Edits to a nanobody against an insect leucine-rich repeat protein

The starting design was a 115-residue nanobody modelled against leucine-rich repeat and calponin homology domain-containing protein 1-like from Neoptera, or possibly one domain of it. All structures and binding effects described here were computed, not measured. Residues are numbered sequentially along each chain, without an antibody numbering scheme.

Target: MAVLTNMNLTSQSQVHLARSLERILEEAHLSGELNLSGRKLKDFPNSGGKYDLSDSVIVDLSKNRFIELPLEITNFWSLERLSCHHNNIKSVPDSVLFLQSLIYLDLS

Starting design: QVQLVESGGGLVQAGGSLRLSCAASGFLASSAILAWYRQAPGKEREWVAAIRRKNGETKYADSVKGRFTISRDNAKNTVYLQMNSLKPEDTAVYYCYVPNDKEYWGQGTQVTVSA

The predicted pose of the binder on its target:
């Protein structure tokens, strides 16, 4: 392992961030509550679909860098509360209409 | 990458029935949703029904509940809309829709319900 001190700082930060996201997704799969607030995200972070999040009830995407509501959200048919404030949302997919359980929506 | 082809539209008298089909080609994720929308002249496109591919769960717009039934055949990547008890207000172009890696729309099939 070359440059251990620098790699440890960078690797430790990347490992911590990746583990933290994986833990958040795993807990959301089990609880139905997904909190991704304040993570500088541009894309929904469930690459490869390791966790089935489609039964999520509460989702917080606030304080990120999304320019459109992710299409993945439109598959969350049990979703009741969606927060997406403090992003740069410029478009919402037509399929947002599928979210018939939605009682709270914040896109400000 | 996904192509959608609707068929089954036509002219029918009020109270009649039609069955629409939408064949999808290309890759569809197991969590994908397949849906029908419609657009009457001078109106905005409106959602009609949707089915979740993974478990067959369905949702319907209030205006069609009890009259329309959405179904799917995953082996053929095809979605159907059985429309019963048709009314003149059901007259529209019906579109197949799939939110996949992006939003895919078919070209539409005309349904005309005469009084």
């Amino acid at each position: 392992m070359a440059v251990l001190t620098n790699m440890n700082l960078t690797s430790q930060s990347q490992v911590h961030l990746a583990r933290s996201l994986e833990r958040i997704l795993e807990e959301a799969h089990l609880s139905g509550e997904l909190n991704l607030s304040g993570r500088k995200l541009k894309d929904f972070p469930n690459s490869g679909g390791k966790y089935d999040l489609s039964d999520s009830v509460i989702v917080d995407l606030s304080k990120n860098r999304f320019i459109e509501l992710p299409l993945e959200i439109t598959n969350f048919w049990s979703l009741e509360r969606l927060s997406c404030h403090h992003n740069n949302i410029k478009s919402v997919p037509d399929s947002v209409l599928f979210l018939q359980s939605l009682i709270y929506l914040d896109l400000s | 990458q996904v192509q959608l082809v609707e068929s089954g539209g036509g002219l029918v008298q009020a109270g009649g029935s039609l069955r629409l089909s939408c064949a999808a080609s290309g890759f569809l994720a197991s969590s994908a949703i397949l849906a029908w929308y419609r657009q009457a002249p001078g109106k905005e496109r409106e959602w009609v029904a949707a089915i979740r591919r993974k478990n067959g769960e369905t949702k319907y717009a209030d205006s069609v509940k009890g009259r329309f039934t959405i179904s799917r055949d995953n082996a053929k990547n095809t979605v159907y809309l059985q429309m019963n008890s048709l009314k003149p207000e059901d007259t529209a172009v019906y579109y197949c829709y799939v939110p996949n890696d992006k939003e895919y729309w078919g070209q539409g099939t005309q349904v005309t319900v005469s009084a």

The binder's Ile33, Ala35, Trp47, Ala50 and Tyr97 gathered around Phe98 on a target helix, while Ile33 and much of CDR2 lay against Trp77 in a target loop. The binder's Arg52 and Lys54 formed salt bridges with the target's Asp55 and Asp52, respectively, and CDR3 rested on the target's Leu71 and Ser95.

In trial 1, lysine 102 to phenylalanine weakened predicted binding. This CDR3 lysine had only grazed the target's Leu71, and the variant could not be placed reliably. So faint a contact does not explain the loss.

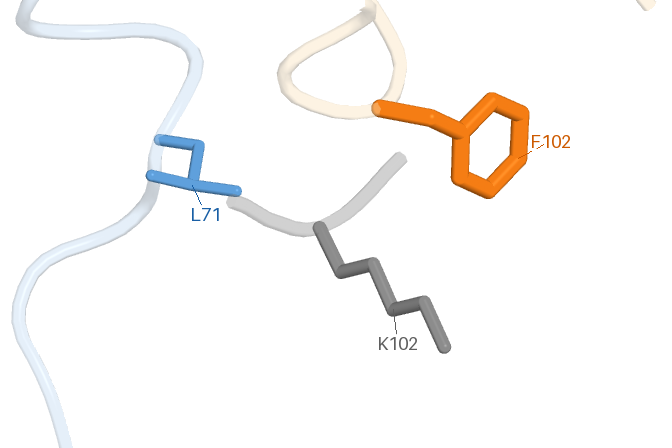
Lysine 102 to phenylalanine near target Leu71, with the old side chain gray, the new one orange and target residues blue. The close-ups each come from a single predicted structure, whose polar contacts are dashed; some don't hold up in repeat predictions, and the text doesn't count them.

Trial 2, aspartate 101 to alanine, left predicted affinity about the same. Both CDR3 side chains merely brushed the target's Leu71, suggesting that the charge mattered little, although binder Tyr37 stopped resting on target Asp94. The starting design remained the running best.

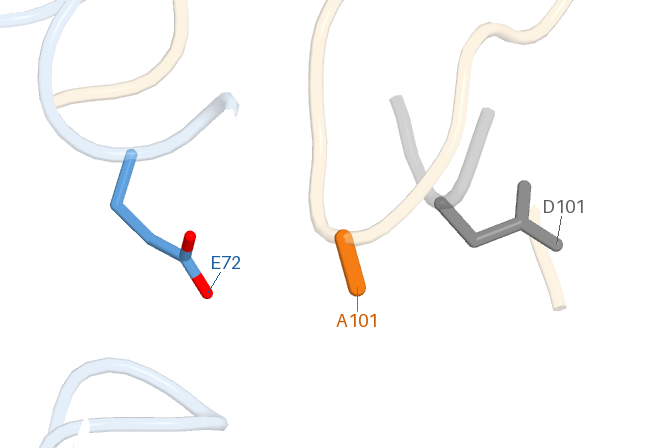
Aspartate 101 to alanine, with target Glu72.

Trial 3 combined aspartate 101 to tyrosine with glutamate 103 to tryptophan and was strongly disfavored by the calculation. Glu103 had lain against the target's Leu71, with Asp101 at its fringe, and no dependable pose emerged afterward. Two large rings may have crowded CDR3, but their effects could not be separated.

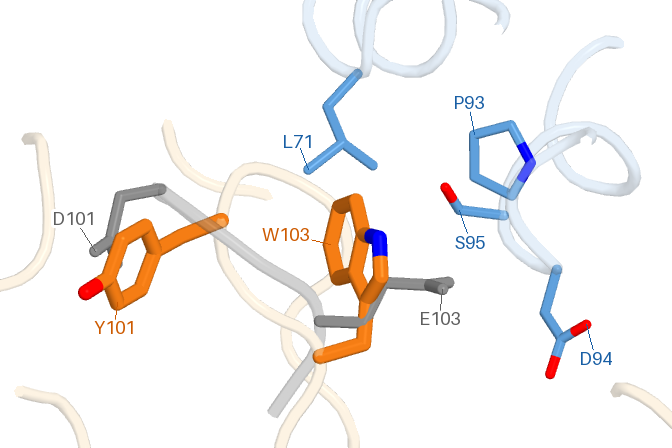
Aspartate 101 to tyrosine and glutamate 103 to tryptophan, overlaid on the earlier pose near target Leu71, Asp94 and Ser95.

In trial 4, isoleucine 51 to valine was expected to enhance affinity and was carried forward. Either CDR2 residue hardly reached the target's Trp77, but binder Lys59 gained hydrogen bonds to the backbone of target Trp77 and Phe98. The smaller side chain may have helped indirectly, by letting CDR2 settle.

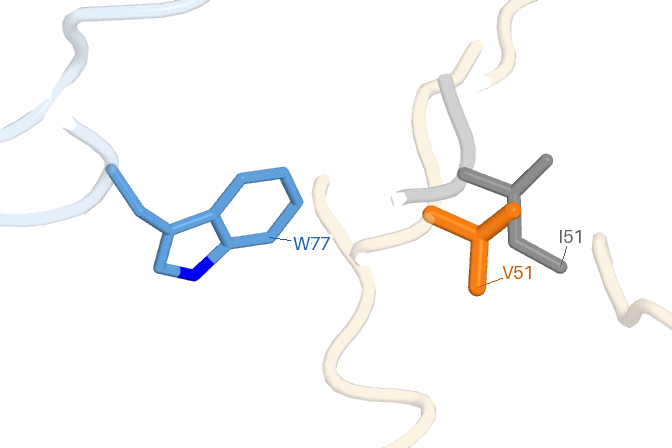
Isoleucine 51 to valine, with target Trp77.

Predicted binding was much weaker in trial 5, with isoleucine 33 to arginine. This CDR1 isoleucine had nestled among the target's Asn75, Trp77 and Phe98, and the variant's placement was uncertain. A long, charged side chain probably suited this largely aromatic site poorly.

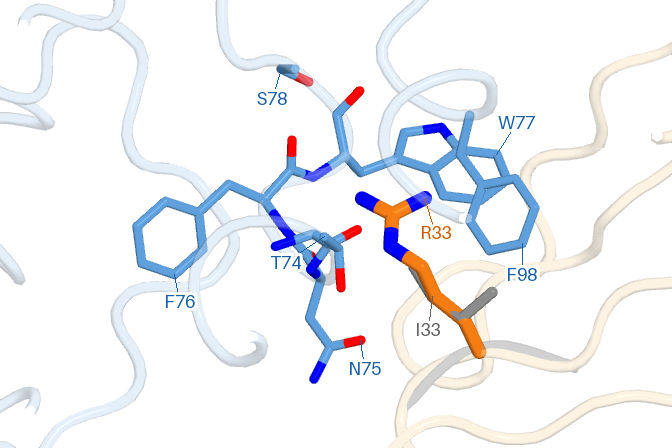
Isoleucine 33 to arginine, overlaid on the earlier pose near target Asn75, Trp77 and Phe98.

Alanine 50 to threonine, in trial 6, was expected to reduce affinity sharply. The CDR2 alanine had sat against the target's Trp77 and Phe98, whereas threonine yielded no trustworthy complex. There may have been room for little more than a methyl group.

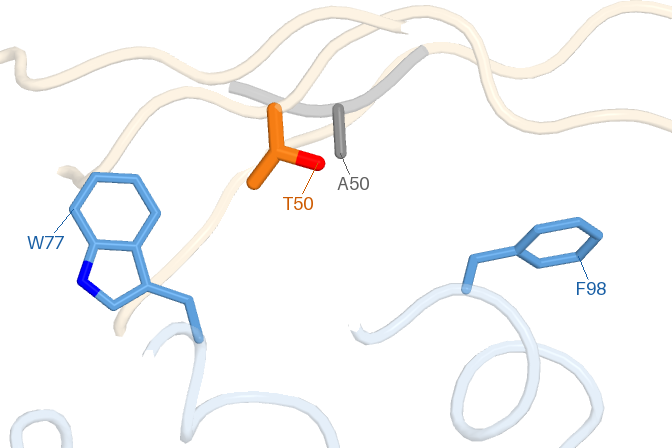
Alanine 50 to threonine, with target Trp77 and Phe98.

Trial 7 paired lysine 59 to phenylalanine with glutamate 103 to leucine, and the calculation strongly disfavored it. The edits removed the amine that bonded to the backbone of target Trp77 and Phe98 and replaced the side chain on target Leu71. The pose became unreliable, and either edit could have been responsible.

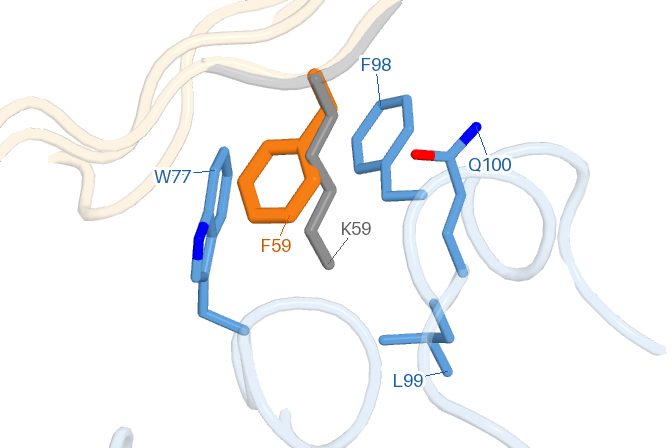
Lysine 59 to phenylalanine, overlaid on the earlier pose near target Trp77, Phe98 and Gln100.

In trial 8, aspartate 101 to leucine made no appreciable difference to predicted binding and was not kept. Leucine also only skimmed the target's Leu71, consistent with a peripheral position. The binder lost a salt bridge from Arg45 to target Asp94 and a hydrogen bond from Tyr97 to target Ser95, with no evident net cost.

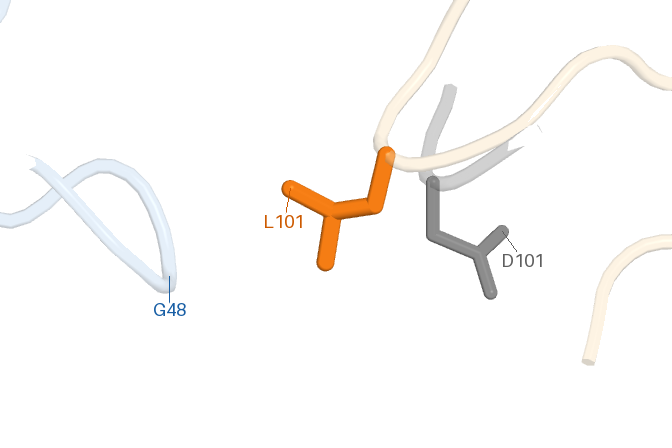
Aspartate 101 to leucine, with target Gly48.

Trial 9, lysine 54 to tyrosine, greatly weakened predicted binding. In the running best, this CDR2 lysine formed salt bridges with the target's Asp52 and Asp55. Neutral tyrosine could not supply that pairing, which plausibly explains why no convincing pose was found.

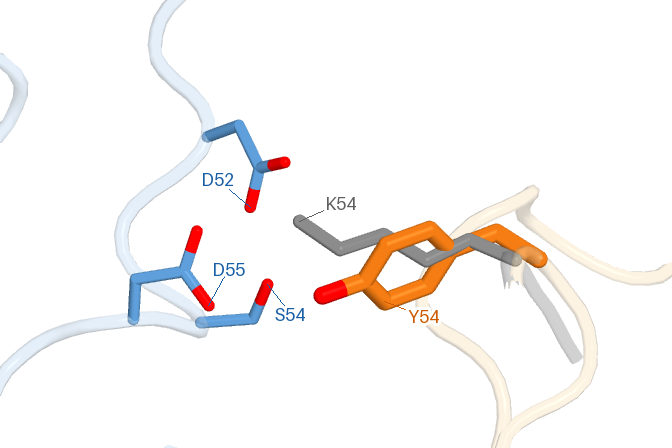
Lysine 54 to tyrosine, overlaid on the earlier pose near target Asp52, Ser54 and Asp55.

Trial 10 combined serine 31 to glycine with lysine 59 to isoleucine, and predicted binding was much stronger. Ser31 in CDR1 had by then lacked a steady contact, while glycine lightly touched the target's Ser54 and Asn75. Ile59 gave up lysine's hydrogen bonds but laid a nonpolar surface against target Trp77, Phe98 and Gln100.

Elsewhere, binder Ser30 gained a hydrogen bond to target Asp52 and the Ile33 backbone gained one to target Asn75, while binder Tyr37 lost contacts with target Asp94 and Phe98. A more flexible CDR1 and better hydrophobic packing may both have contributed. Both edits entered the running best.

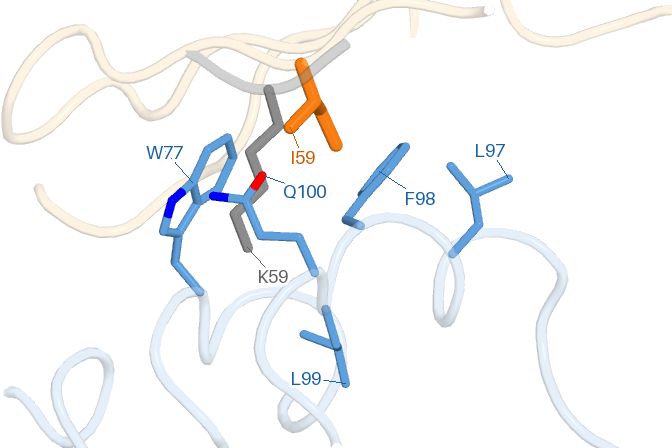
Lysine 59 to isoleucine, with target Trp77, Phe98 and Gln100.

The calculation disfavored trial 11, isoleucine 59 to asparagine. The polar side chain no longer covered the target's Trp77 and Phe98 and scarcely reached Gln100. Binder Ala35 also left target Phe98, and hydrogen bonds to target Trp77 and Asn75 disappeared, suggesting that isoleucine had helped seat the wider interface.

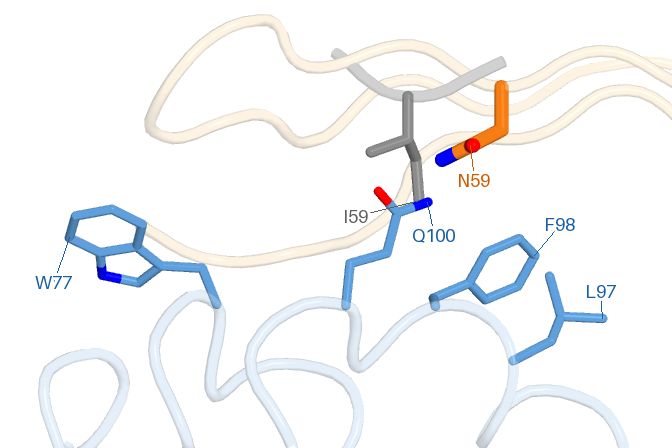
Isoleucine 59 to asparagine, with target Trp77, Phe98 and Gln100.

In trial 12, glutamate 57 to tryptophan strengthened predicted binding and joined the running best. The CDR2 glutamate had both touched and hydrogen-bonded to the target's Trp77. Tryptophan kept only the packing, so its broad ring was probably worth more here than the polar bond.

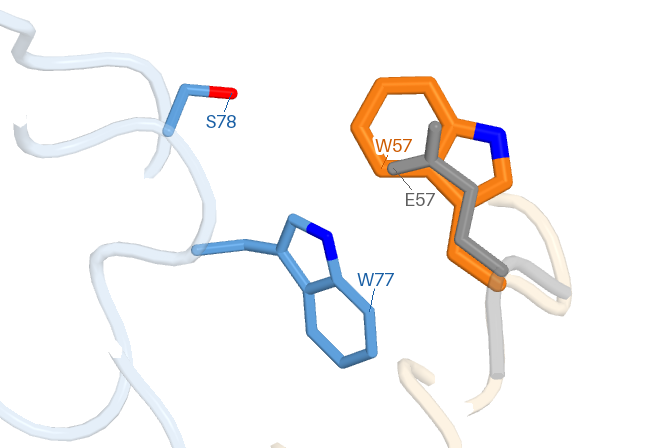
Glutamate 57 to tryptophan, with target Trp77 and Ser78.

Trial 13, tryptophan 57 to lysine with isoleucine 59 to lysine, was expected to reduce affinity greatly. Both original side chains had covered the target's Trp77, and the variant had no well-defined pose. Exchanging that cover for neighboring positive charges was a likely cause, though neither edit was isolated.

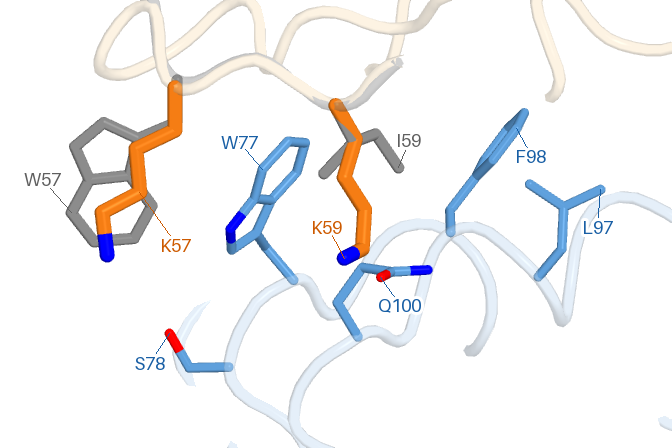
Tryptophan 57 and isoleucine 59 each to lysine, overlaid on the earlier pose near target Trp77, Phe98 and Gln100.

With arginine 52 to leucine in trial 14, predicted binding fell steeply. This CDR2 arginine had bridged to the target's Asp55, hydrogen-bonded to the side chain and backbone of Ser54, and leaned on Trp77. Leucine could offer none of the polar interactions, presumably why the complex could not be modelled with confidence.

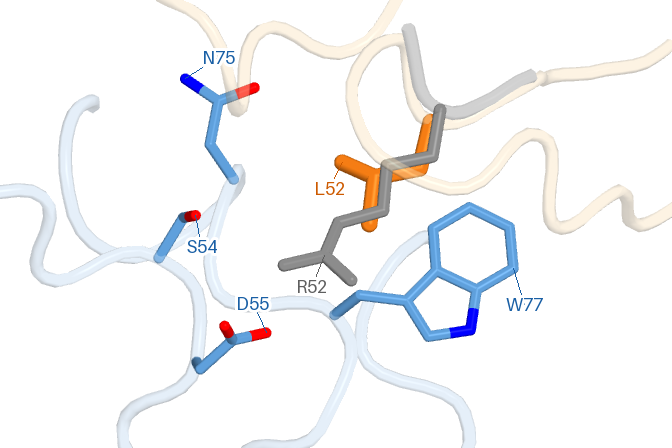
Arginine 52 to leucine, overlaid on the earlier pose near target Ser54, Asp55 and Trp77.

Trial 15, isoleucine 33 to methionine, gave weaker predicted binding. Methionine retained the backbone hydrogen bond to the target's Asn75 and the packing against Asn75, Trp77 and Phe98, so the contacts do not explain the result. A compact, branched side chain may simply have fitted better.

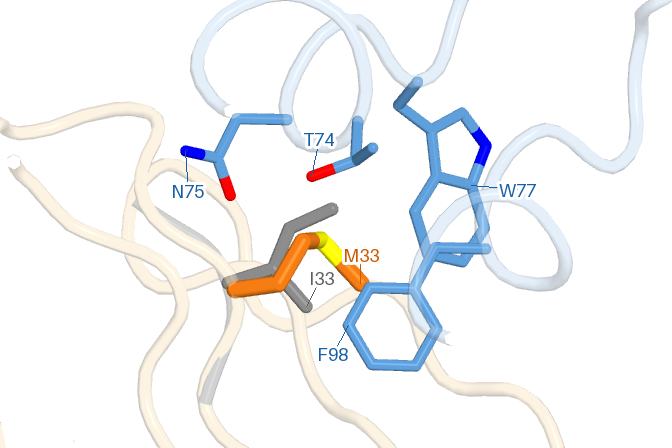
Isoleucine 33 to methionine, with target Asn75, Trp77 and Phe98.

In trial 16, isoleucine 59 to leucine was disfavored by the calculation. Leucine left the target's Trp77, Phe98 and Gln100 and only grazed Leu97. The binder shifted, its Ile33 leaving target Asn75 and Trp77 and its Arg52 bonding to target Thr74, Phe98 and Gln100. Shape therefore seemed to matter alongside hydrophobicity.

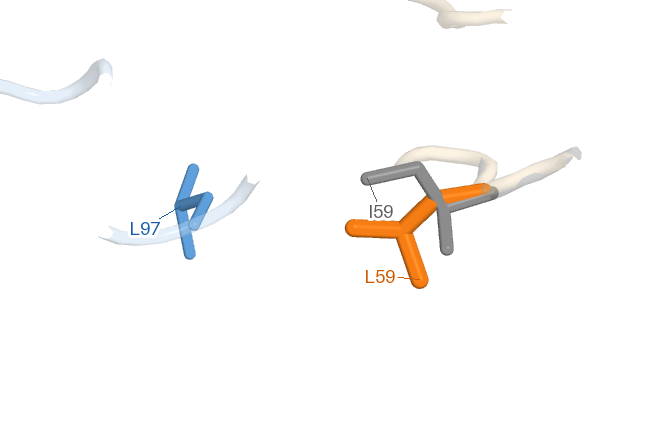
Isoleucine 59 to leucine near target Leu97, with the old binder overlaid on the new pose.

Threonine 58 to asparagine, in trial 17, was expected to reduce affinity. The CDR2 threonine had been marginally in contact with the target's Trp77, and asparagine had no lasting partner. Binder Ile33 and Arg52 moved much as in trial 16, hinting that threonine supported the conformation of CDR2.

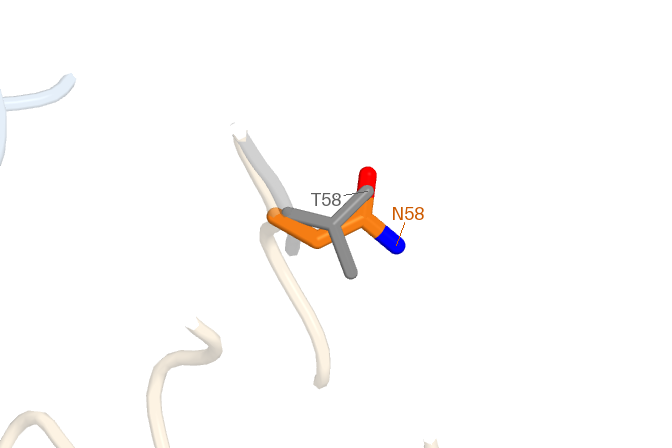
Threonine 58 to asparagine, with the old binder overlaid on the new pose and no target residue close enough to draw.

Trial 18, alanine 50 to phenylalanine, made predicted binding far weaker. The ring still met the target's Phe98, but the binder moved and its Ile33 lost target Asn75 and Trp77. New contacts from binder Arg52, Lys54 and Asn100 apparently did not compensate. As with threonine, added bulk was the likely problem.

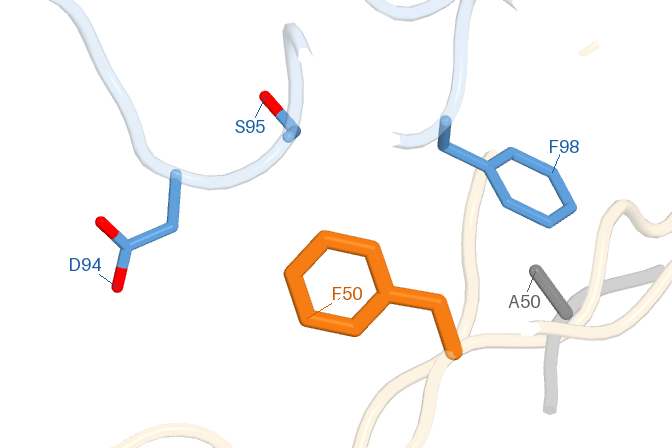
Alanine 50 to phenylalanine, with target Asp94, Ser95 and Phe98.

Trial 19 combined isoleucine 33 to methionine with tyrosine 97 to valine and was heavily disfavored by the calculation. In a shifted pose, Met33 retained only the target's Phe98, and Val97 in CDR3 lost tyrosine's packing on target Ser95 and Phe98. Methionine alone had cost less, suggesting that removing the ring added to the loss.

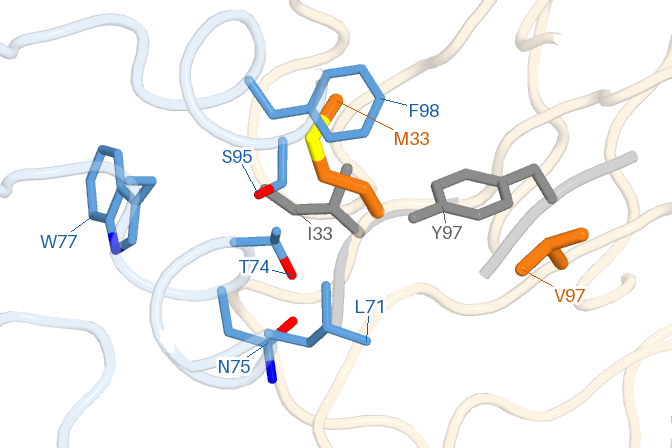
Isoleucine 33 to methionine and tyrosine 97 to valine, with target Asn75, Trp77, Ser95 and Phe98.

The best design overall came from trial 12 and carried Gly31, Val51, Trp57 and Ile59. Its interface was modelled with confidence, and its predicted binding was much stronger than that of the starting design.

Final design: QVQLVESGGGLVQAGGSLRLSCAASGFLASGAILAWYRQAPGKEREWVAAVRRKNGWTIYADSVKGRFTISRDNAKNTVYLQMNSLKPEDTAVYYCYVPNDKEYWGQGTQVTVSA

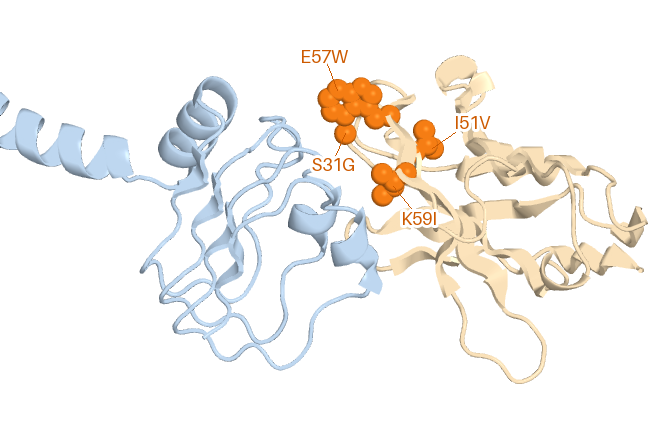
The whole final complex, with the target pale blue, the binder pale orange and side chains that differ from the start as orange spheres.

The predictions favored close nonpolar cover for the target's Trp77 and Phe98, supplied by the binder's branched Ile33 and Ile59, aromatic Trp57 and Tyr97, and small Ala50. Beside that patch, they favored positively charged Arg52 and Lys54 on the binder, facing the target's acidic loop at Asp52 and Asp55. Val51 and Thr58 seemed to help indirectly, Gly31 was favored only as part of a pair, and binder position 101 tolerated alanine or leucine. The calculations argued against enlarging binder position 50, removing the charge at 52 or 54, introducing charge at 33 or a ring at 102, and replacing either interface isoleucine, even with a similar hydrophobic residue.